Mutating a nanobody against bacterial thioredoxin

The target is a bacterial thioredoxin, a small protein that reduces disulfide bonds. The site lies beside its active-site cysteines and spans both loops and helices.

Target sequence: MVHHDKGIAEVTGSDFDQVVLASKVPVLVDFWAEWCGPCRMVHPILEQIAGKYEGKVLVAKVDVDGSGNHQLAKKYGVRSIPALFLIKDGQVVDEWVGYDDNMGETLAAAIEKAIAEK

Starting nanobody sequence: QVQLQESGGGLVQAGGSLRLSCAGSGRLSSFFVVAWFRQAPGKEREFVSSIEMGSGSTVYRDSVKGRFTIARDNAANAVYLQMNSLKPEDTAVYYCAAVEPGSFDPYWGQGTQVTVSS

Predicted structure:
Amino acid sequence: MVHHDKGIAEVTGSDFDQVVLASKVPVLVDFWAEWCGPCRMVHPILEQIAGKYEGKVLVAKVDVDGSGNHQLAKKYGVRSIPALFLIKDGQVVDEWVGYDDNMGETLAAAIEKAIAEK
Amino acid sequence: QVQLQESGGGLVQAGGSLRLSCAGSGRLSSFFVVAWFRQAPGKEREFVSSIEMGSGSTVYRDSVKGRFTIARDNAANAVYLQMNSLKPEDTAVYYCAAVEPGSFDPYWGQGTQVTVSS
């Protein structure tokens, strides 16, 4: 069962394939942890994105401290957090590490491009 | 290889207090974050609190805010978790974890049992 928090799907290693890789829309995935200050700055931006692109993009977060989620993060080459991936048709099409003040615009632009490409 | 050791656990009646200590074989101040996690029987390990070793910035799980205080003492090479107003639901093995700069893969201590009886 996938839980949503303010429009953001809480995803684990056990449901990642079905929720993210099999998604019919692009998925923005955020690898985070509760101890990560910059990760908390990213979450409001993701909430705004989830609202703006409802039905066109799935926004998902993976808590790296969750059971089985450490291996998922390592599979995607995550070395530090926050780490974000835009996945379309099961393939990573963009990635970002860290927080910056322009992140909302950067992510929105990448999402618009991914939605437009067929 | 850094070794972390927790101490200060024990049996306490509801409403009571305990102070946990985390000590390291190396300088704790060189880590990015030192954090406390806990795990109750049959449950997954969960985040409790963290402190950024450079800035002193703290994070708390919502259910412990106002009751627990994390603090660092660089001179003593220790991080403490002061636990006040303890409840039976705080019963768990408490783990210290330390995260190096540019990592998400913590070093873990062996844990200390906290038991809160009603």

Residues are numbered sequentially along each chain, with no antibody numbering scheme. All structures and changes in binding here are computed, not measured.

On the target, the site includes loop residues E34, W35, V64, D65 and V78 through I81, and helix residues P38, R40, H70, A73 and K74. The binder starts with F32, V33, F37, F47, S50, V99 and F104 gathered around target W35. Binder F104 also reaches across the neighboring surface, and binder D105 meets target H70 and K74. Each step mutates the working design, the best one so far, and is compared with it.

S50H/V99P is evaluated first and is predicted to hurt binding badly. Binder S50 in CDR2 and V99 in CDR3 both rest against target W35, and the variant has no reliable pose. Histidine may crowd the tryptophan, or proline may distort CDR3, but the pair does not separate these effects. Neither is kept.

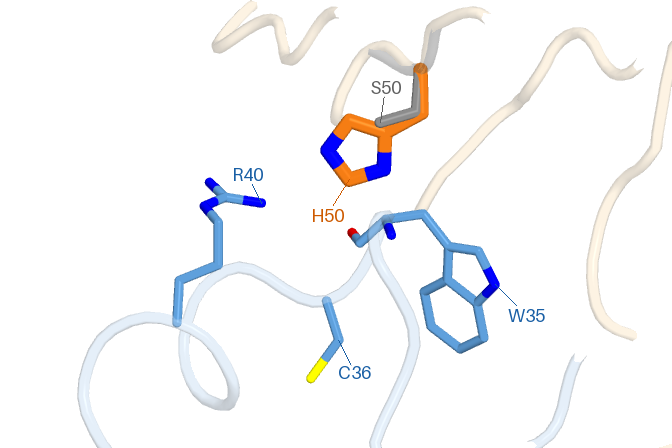
S50H laid onto the earlier design's pose near target W35, C36 and R40, with the old side chain gray, the new one orange and target residues blue. The close-ups each come from a single predicted structure, whose polar contacts are dashed; the text counts only contacts that most of the models share.

With S103L, predicted binding stays about where it is. The CDR3 serine only grazes target W35, R79 and S80, and leucine likewise grazes W35 and R79. The larger hydrophobic side chain apparently finds nowhere to bury itself, and the working design keeps serine.

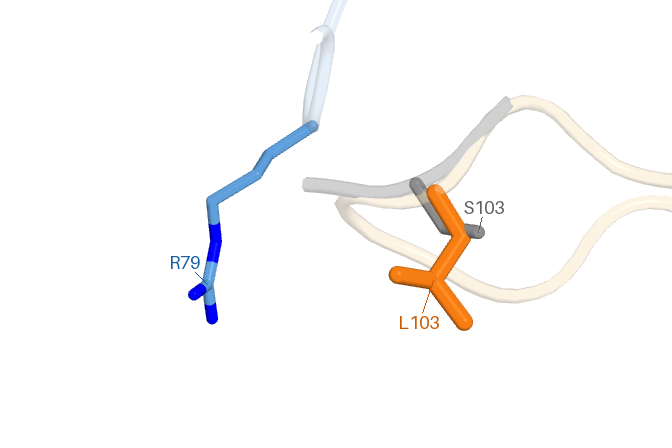
S103L beside target R79.

The P106S variant is predicted to bind less tightly than the working design. Binder P106 in CDR3 makes only glancing contact with target H70, yet with serine there the complex cannot be placed with confidence. Serine may give up proline's backbone restraint without adding an interaction in return. Proline stays.

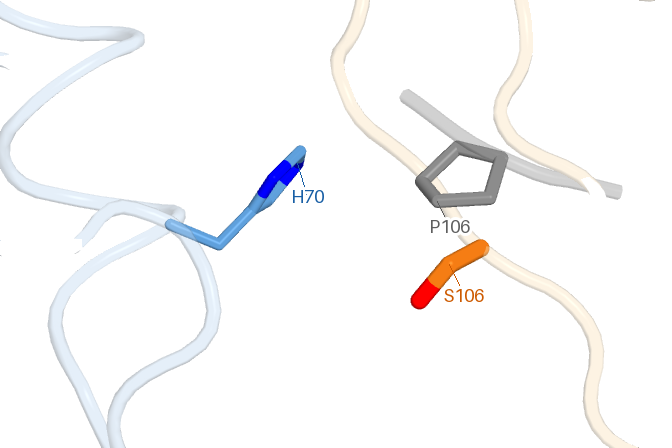
P106S beside target H70.

V33A/G102L is computed to do severe harm to binding. Binder V33 in CDR1 lies against target W35, while G102 in CDR3 skims target R79 and S80. No dependable pose emerges for the variant. Alanine offers the tryptophan less surface, and leucine adds bulk where a glycine may be needed to turn the loop. Either could be responsible, and both are discarded.

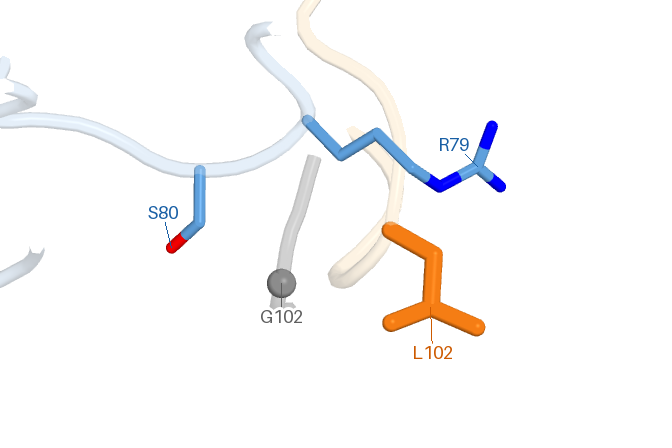
G102L near target R79 and S80.

With S30D/F32Y, predicted binding goes up. Both positions are in CDR1. Binder residue 30 has no lasting target contact as either serine or aspartate, and Y32 lies against target W35 as F32 does. Tyrosine preserves the aromatic ring and adds a hydroxyl, but the contacts do not explain the gain or assign it to either mutation. Both enter the working design.

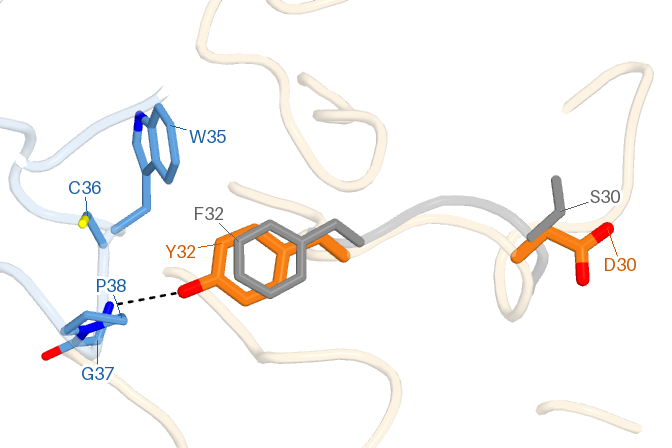
F32Y and S30D, with target W35, C36, G37 and P38.

The modelled F104S complex is far weaker than that of the working design. Binder F104, in CDR3, fits among target W35, V64, H70, A73, V78, R79 and I81. Serine retains packing only with I81, although it hydrogen bonds to the backbone of R79. Elsewhere, binder F37 gains packing on target W35 and the backbone of binder G102 hydrogen bonds to target S80, while the salt bridge from binder D105 to target K74 is lost. The new polar contacts seem a poor substitute for a ring filling a largely hydrophobic hollow, and F104 stays.

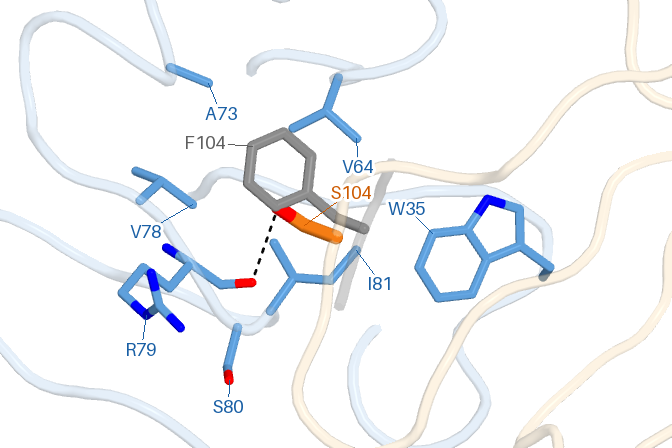
F104S among target W35, V64, A73, V78, R79, S80 and I81.

Y32N/G102T is predicted to hurt binding greatly. Binder Y32 packs against target W35 and G102 lightly brushes target R79 and S80, whereas the variant's placement is uncertain. Asparagine removes an aromatic partner for the tryptophan, and branched threonine restricts a backbone that glycine leaves flexible. Both pairs that replace G102 have fared badly, but each also changes a neighbor of W35, so the glycine's importance is unresolved. The pair is dropped.

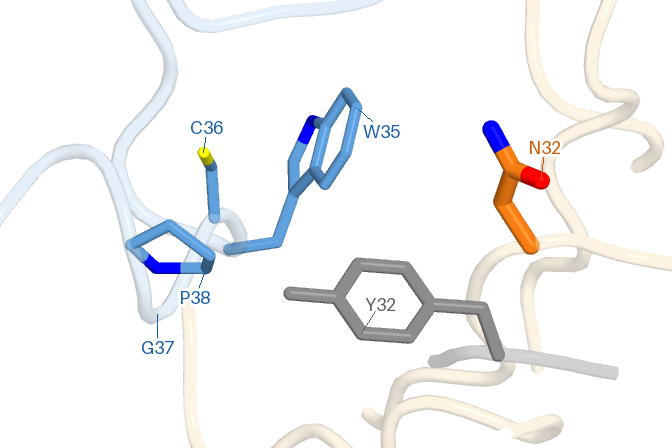
Y32N near target W35, C36, G37 and P38.

With D105P, computed binding falls steeply. Binder D105 in CDR3 sits against target H70 and forms a salt bridge with target K74. The proline variant yields no trustworthy pose. Losing the negative charge opposite the lysine is a plausible cause, and proline may also strain the backbone right next to F104. Aspartate is retained.

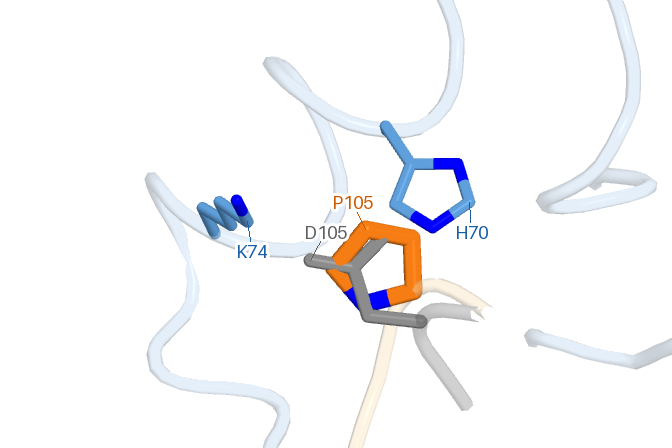
D105P laid onto the earlier design's pose, with target H70 and K74.

The F104L variant is expected to bind much less tightly than the working design. Leucine keeps the binder's packing on target V78, R79 and I81 and makes a hydrogen bond involving the backbone with H70, but it no longer packs on W35, V64, H70 or A73. Together with the serine result, this suggests that hydrophobicity alone is insufficient and that the hollow needs the breadth of a flat ring. F104 remains.

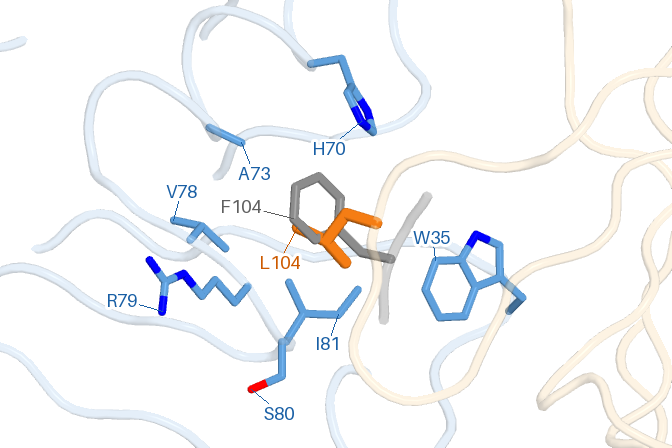
F104L among target W35, H70, A73, V78, R79, S80 and I81.

S50F/S103T is evaluated next and does heavy damage to predicted binding. Binder S50 is against target W35 and S103 is at the fringe of W35 and R79, but the variant has no credible pose. Position 103 has already tolerated leucine, which casts suspicion on the bulky phenylalanine at 50, as does the earlier pair containing S50H. Threonine could still affect the loop differently, so this remains an inference. Neither mutation is kept.

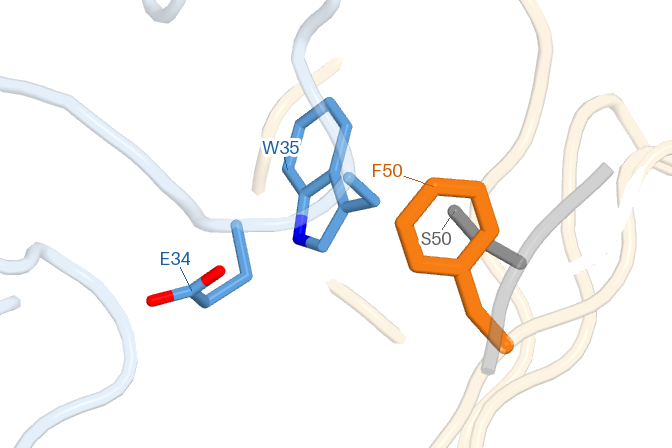
S50F near target E34 and W35.

With V59K, modelled binding holds roughly steady. In the working design, this CDR2 valine has only slight contact with target E34 and R40. Lysine packs against R40 but also brings a positive charge close to that arginine. The added packing and the repulsion may cancel, and valine stays.

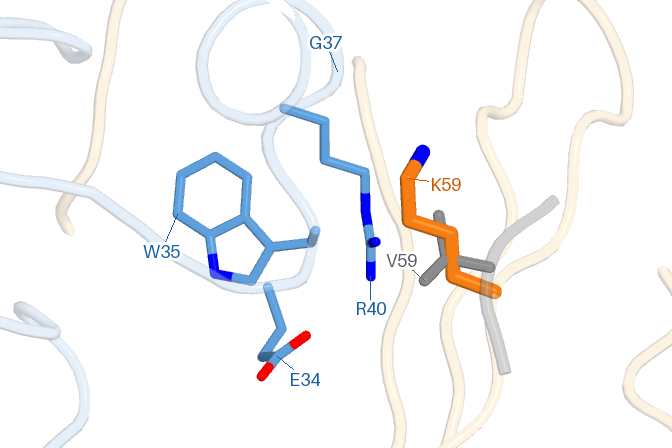
V59K with target E34, W35, G37 and R40.

The D105T complex is predicted to be much weaker than that of the working design. Threonine cannot reproduce the salt bridge from binder D105 to target K74, and there is no reliable pose to show whether contact with H70 survives. Since threonine lacks proline's ring and still fares badly, loss of the carboxylate is the simplest explanation for both results. D105 stays.

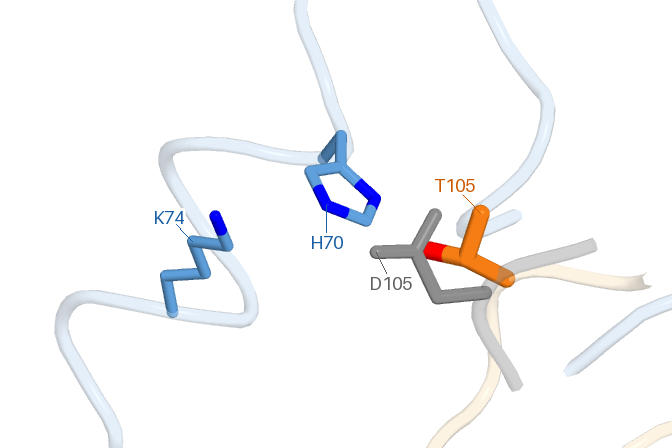
D105T beside target H70 and K74.

E100P is predicted to help binding. Neither glutamate nor proline at this CDR3 position makes a persistent contact with the target, so the contacts offer no explanation. Proline might hold the loop in a shape that presents binder V99 and F104 well, or removing the charge might matter. E100P joins the working design.

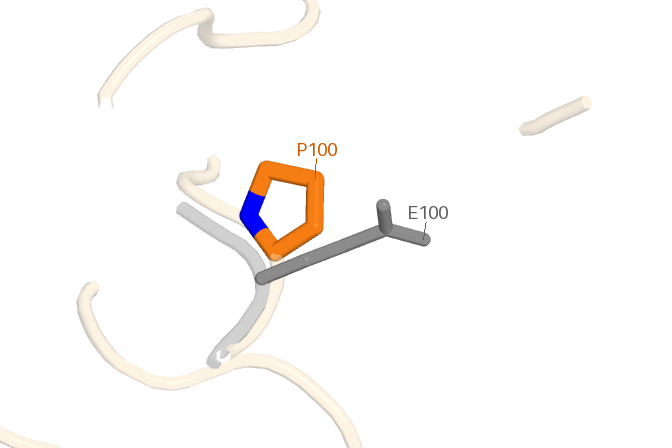
E100P, with no target residue close enough to be drawn.

With E52D, expected binding goes down. Binder E52 in CDR2 just reaches target G37, and aspartate, with the same charge on a shorter side chain, has no stable target contact. Reach may matter here, though so faint a contact hardly accounts for the loss. Glutamate is kept.

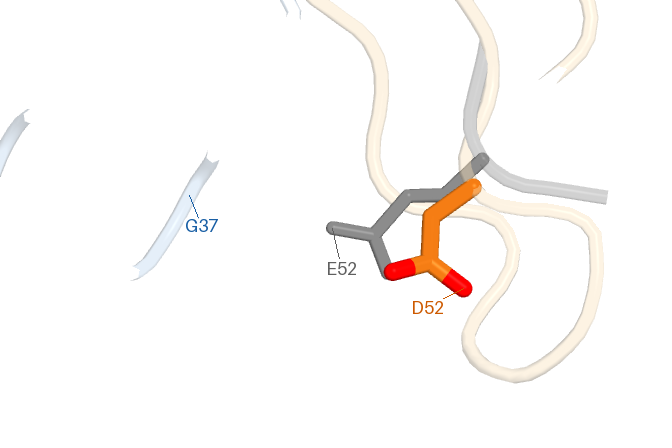
E52D near target G37.

The V33S/S103Q variant is computed to bind far less tightly than the working design. Binder V33 packs against target W35, S103 only skirts W35 and R79, and the variant cannot be positioned reliably. As in the pair containing V33A, a smaller residue replaces a hydrophobic neighbor of the tryptophan. That makes V33S a reasonable suspect, but glutamine may contribute too. Both are set aside.

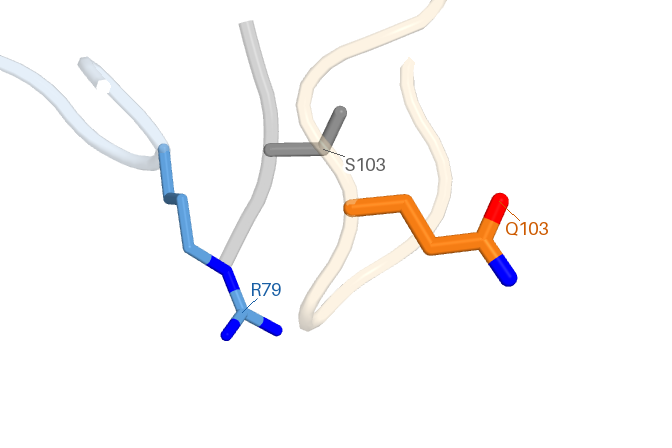
S103Q laid onto the earlier design's pose, beside target R79.

P106K is evaluated and improves predicted binding. Where the binder's proline only brushes target H70, lysine forms a salt bridge with target D65. Binder F104 gains packing on target K74 and a backbone-to-backbone hydrogen bond with R79, and binder V59 now packs on target R40, while framework residue F37 loses its contact with D65. Unlike serine at this position, lysine has the length and charge to pair with the aspartate, which probably more than repays the loss of proline. P106K is carried forward.

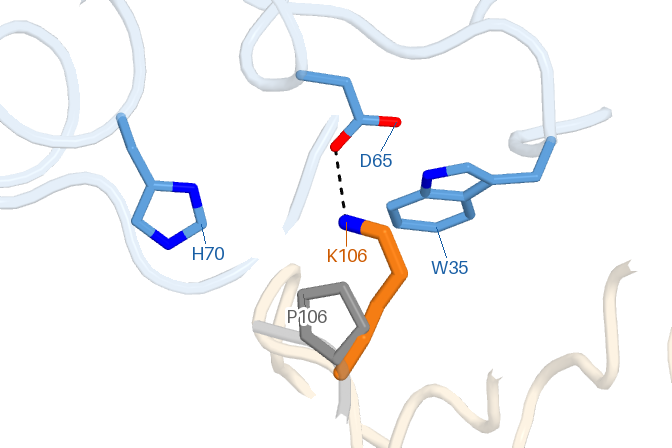
P106K with target W35, D65 and H70.

With S103N, predicted binding declines. The binder's serine lightly touches target W35, R79 and S80, and asparagine grazes only R79. Next door, binder F104 loses its packing on target K74 and its backbone hydrogen bond with R79. Size alone is an unlikely cause, since leucine was tolerated in an earlier design. Asparagine may instead favor a backbone shape that unsettles F104. Serine stays.

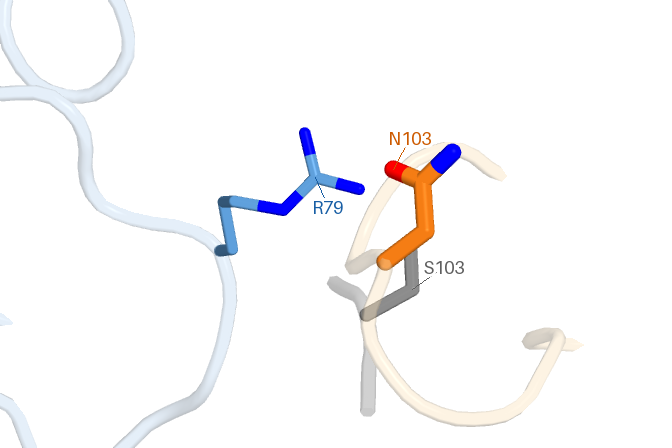
S103N beside target R79.

The modelled F104P/K106D complex is far weaker than that of the working design, and its pose is uncertain. Proline removes the binder's ring from the hollow beside target W35 and has no backbone NH to donate in a hydrogen bond with target R79. Aspartate replaces the lysine paired with target D65, which would put like charges together. Both changes look unfavorable, but their shares cannot be separated, and neither is kept.

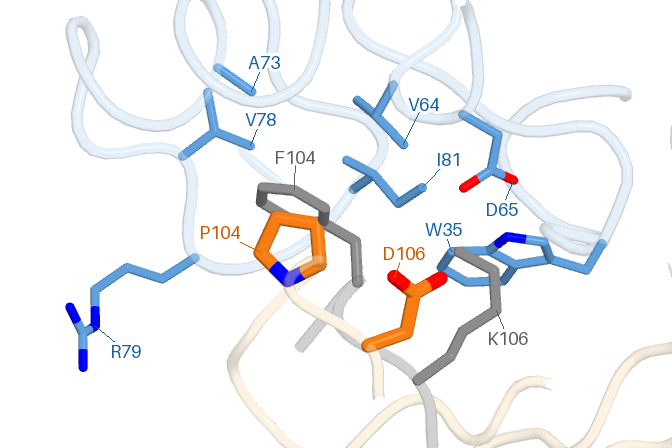
F104P and K106D with target W35, V64, D65, A73, V78, R79 and I81.

The best design overall carries S30D/F32Y/E100P/P106K. It is predicted to bind far better than the starting nanobody, and its interface is modelled with confidence.

Final nanobody sequence: QVQLQESGGGLVQAGGSLRLSCAGSGRLSDFYVVAWFRQAPGKEREFVSSIEMGSGSTVYRDSVKGRFTIARDNAANAVYLQMNSLKPEDTAVYYCAAVPPGSFDKYWGQGTQVTVSS

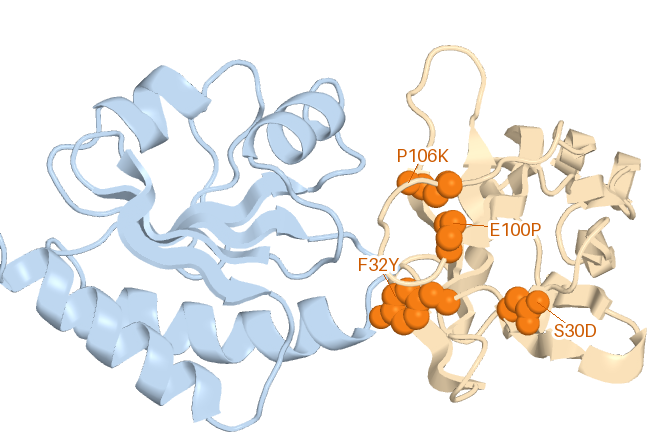
The whole final complex, with the target pale blue, the binder pale orange and the side chains that differ from the start as orange spheres.

The predictions favor a binder that encloses target W35 in aromatic and small side chains, here Y32, V33, F37, F47, S50 and V99. They favor a broad aromatic ring at binder position 104, filling the hollow between target W35, V64, H70, A73, V78 and I81 while its backbone pairs with R79. Next to that ring they favor complementary charges: an aspartate at 105 for target K74 and H70, and a lysine at 106 for target D65. Proline at 100 and the S30D/F32Y pair are also favored, for reasons the contacts do not reveal.

The clearest things to avoid are a smaller or nonaromatic residue at binder position 104 and loss of the acid at 105. Serine at 106, asparagine at 103 and aspartate at 52 carry more moderate predicted costs. Enlarging S50, shrinking V33, removing the ring at 32, replacing G102 and putting proline at 99 also look risky, although that evidence comes only from paired mutations.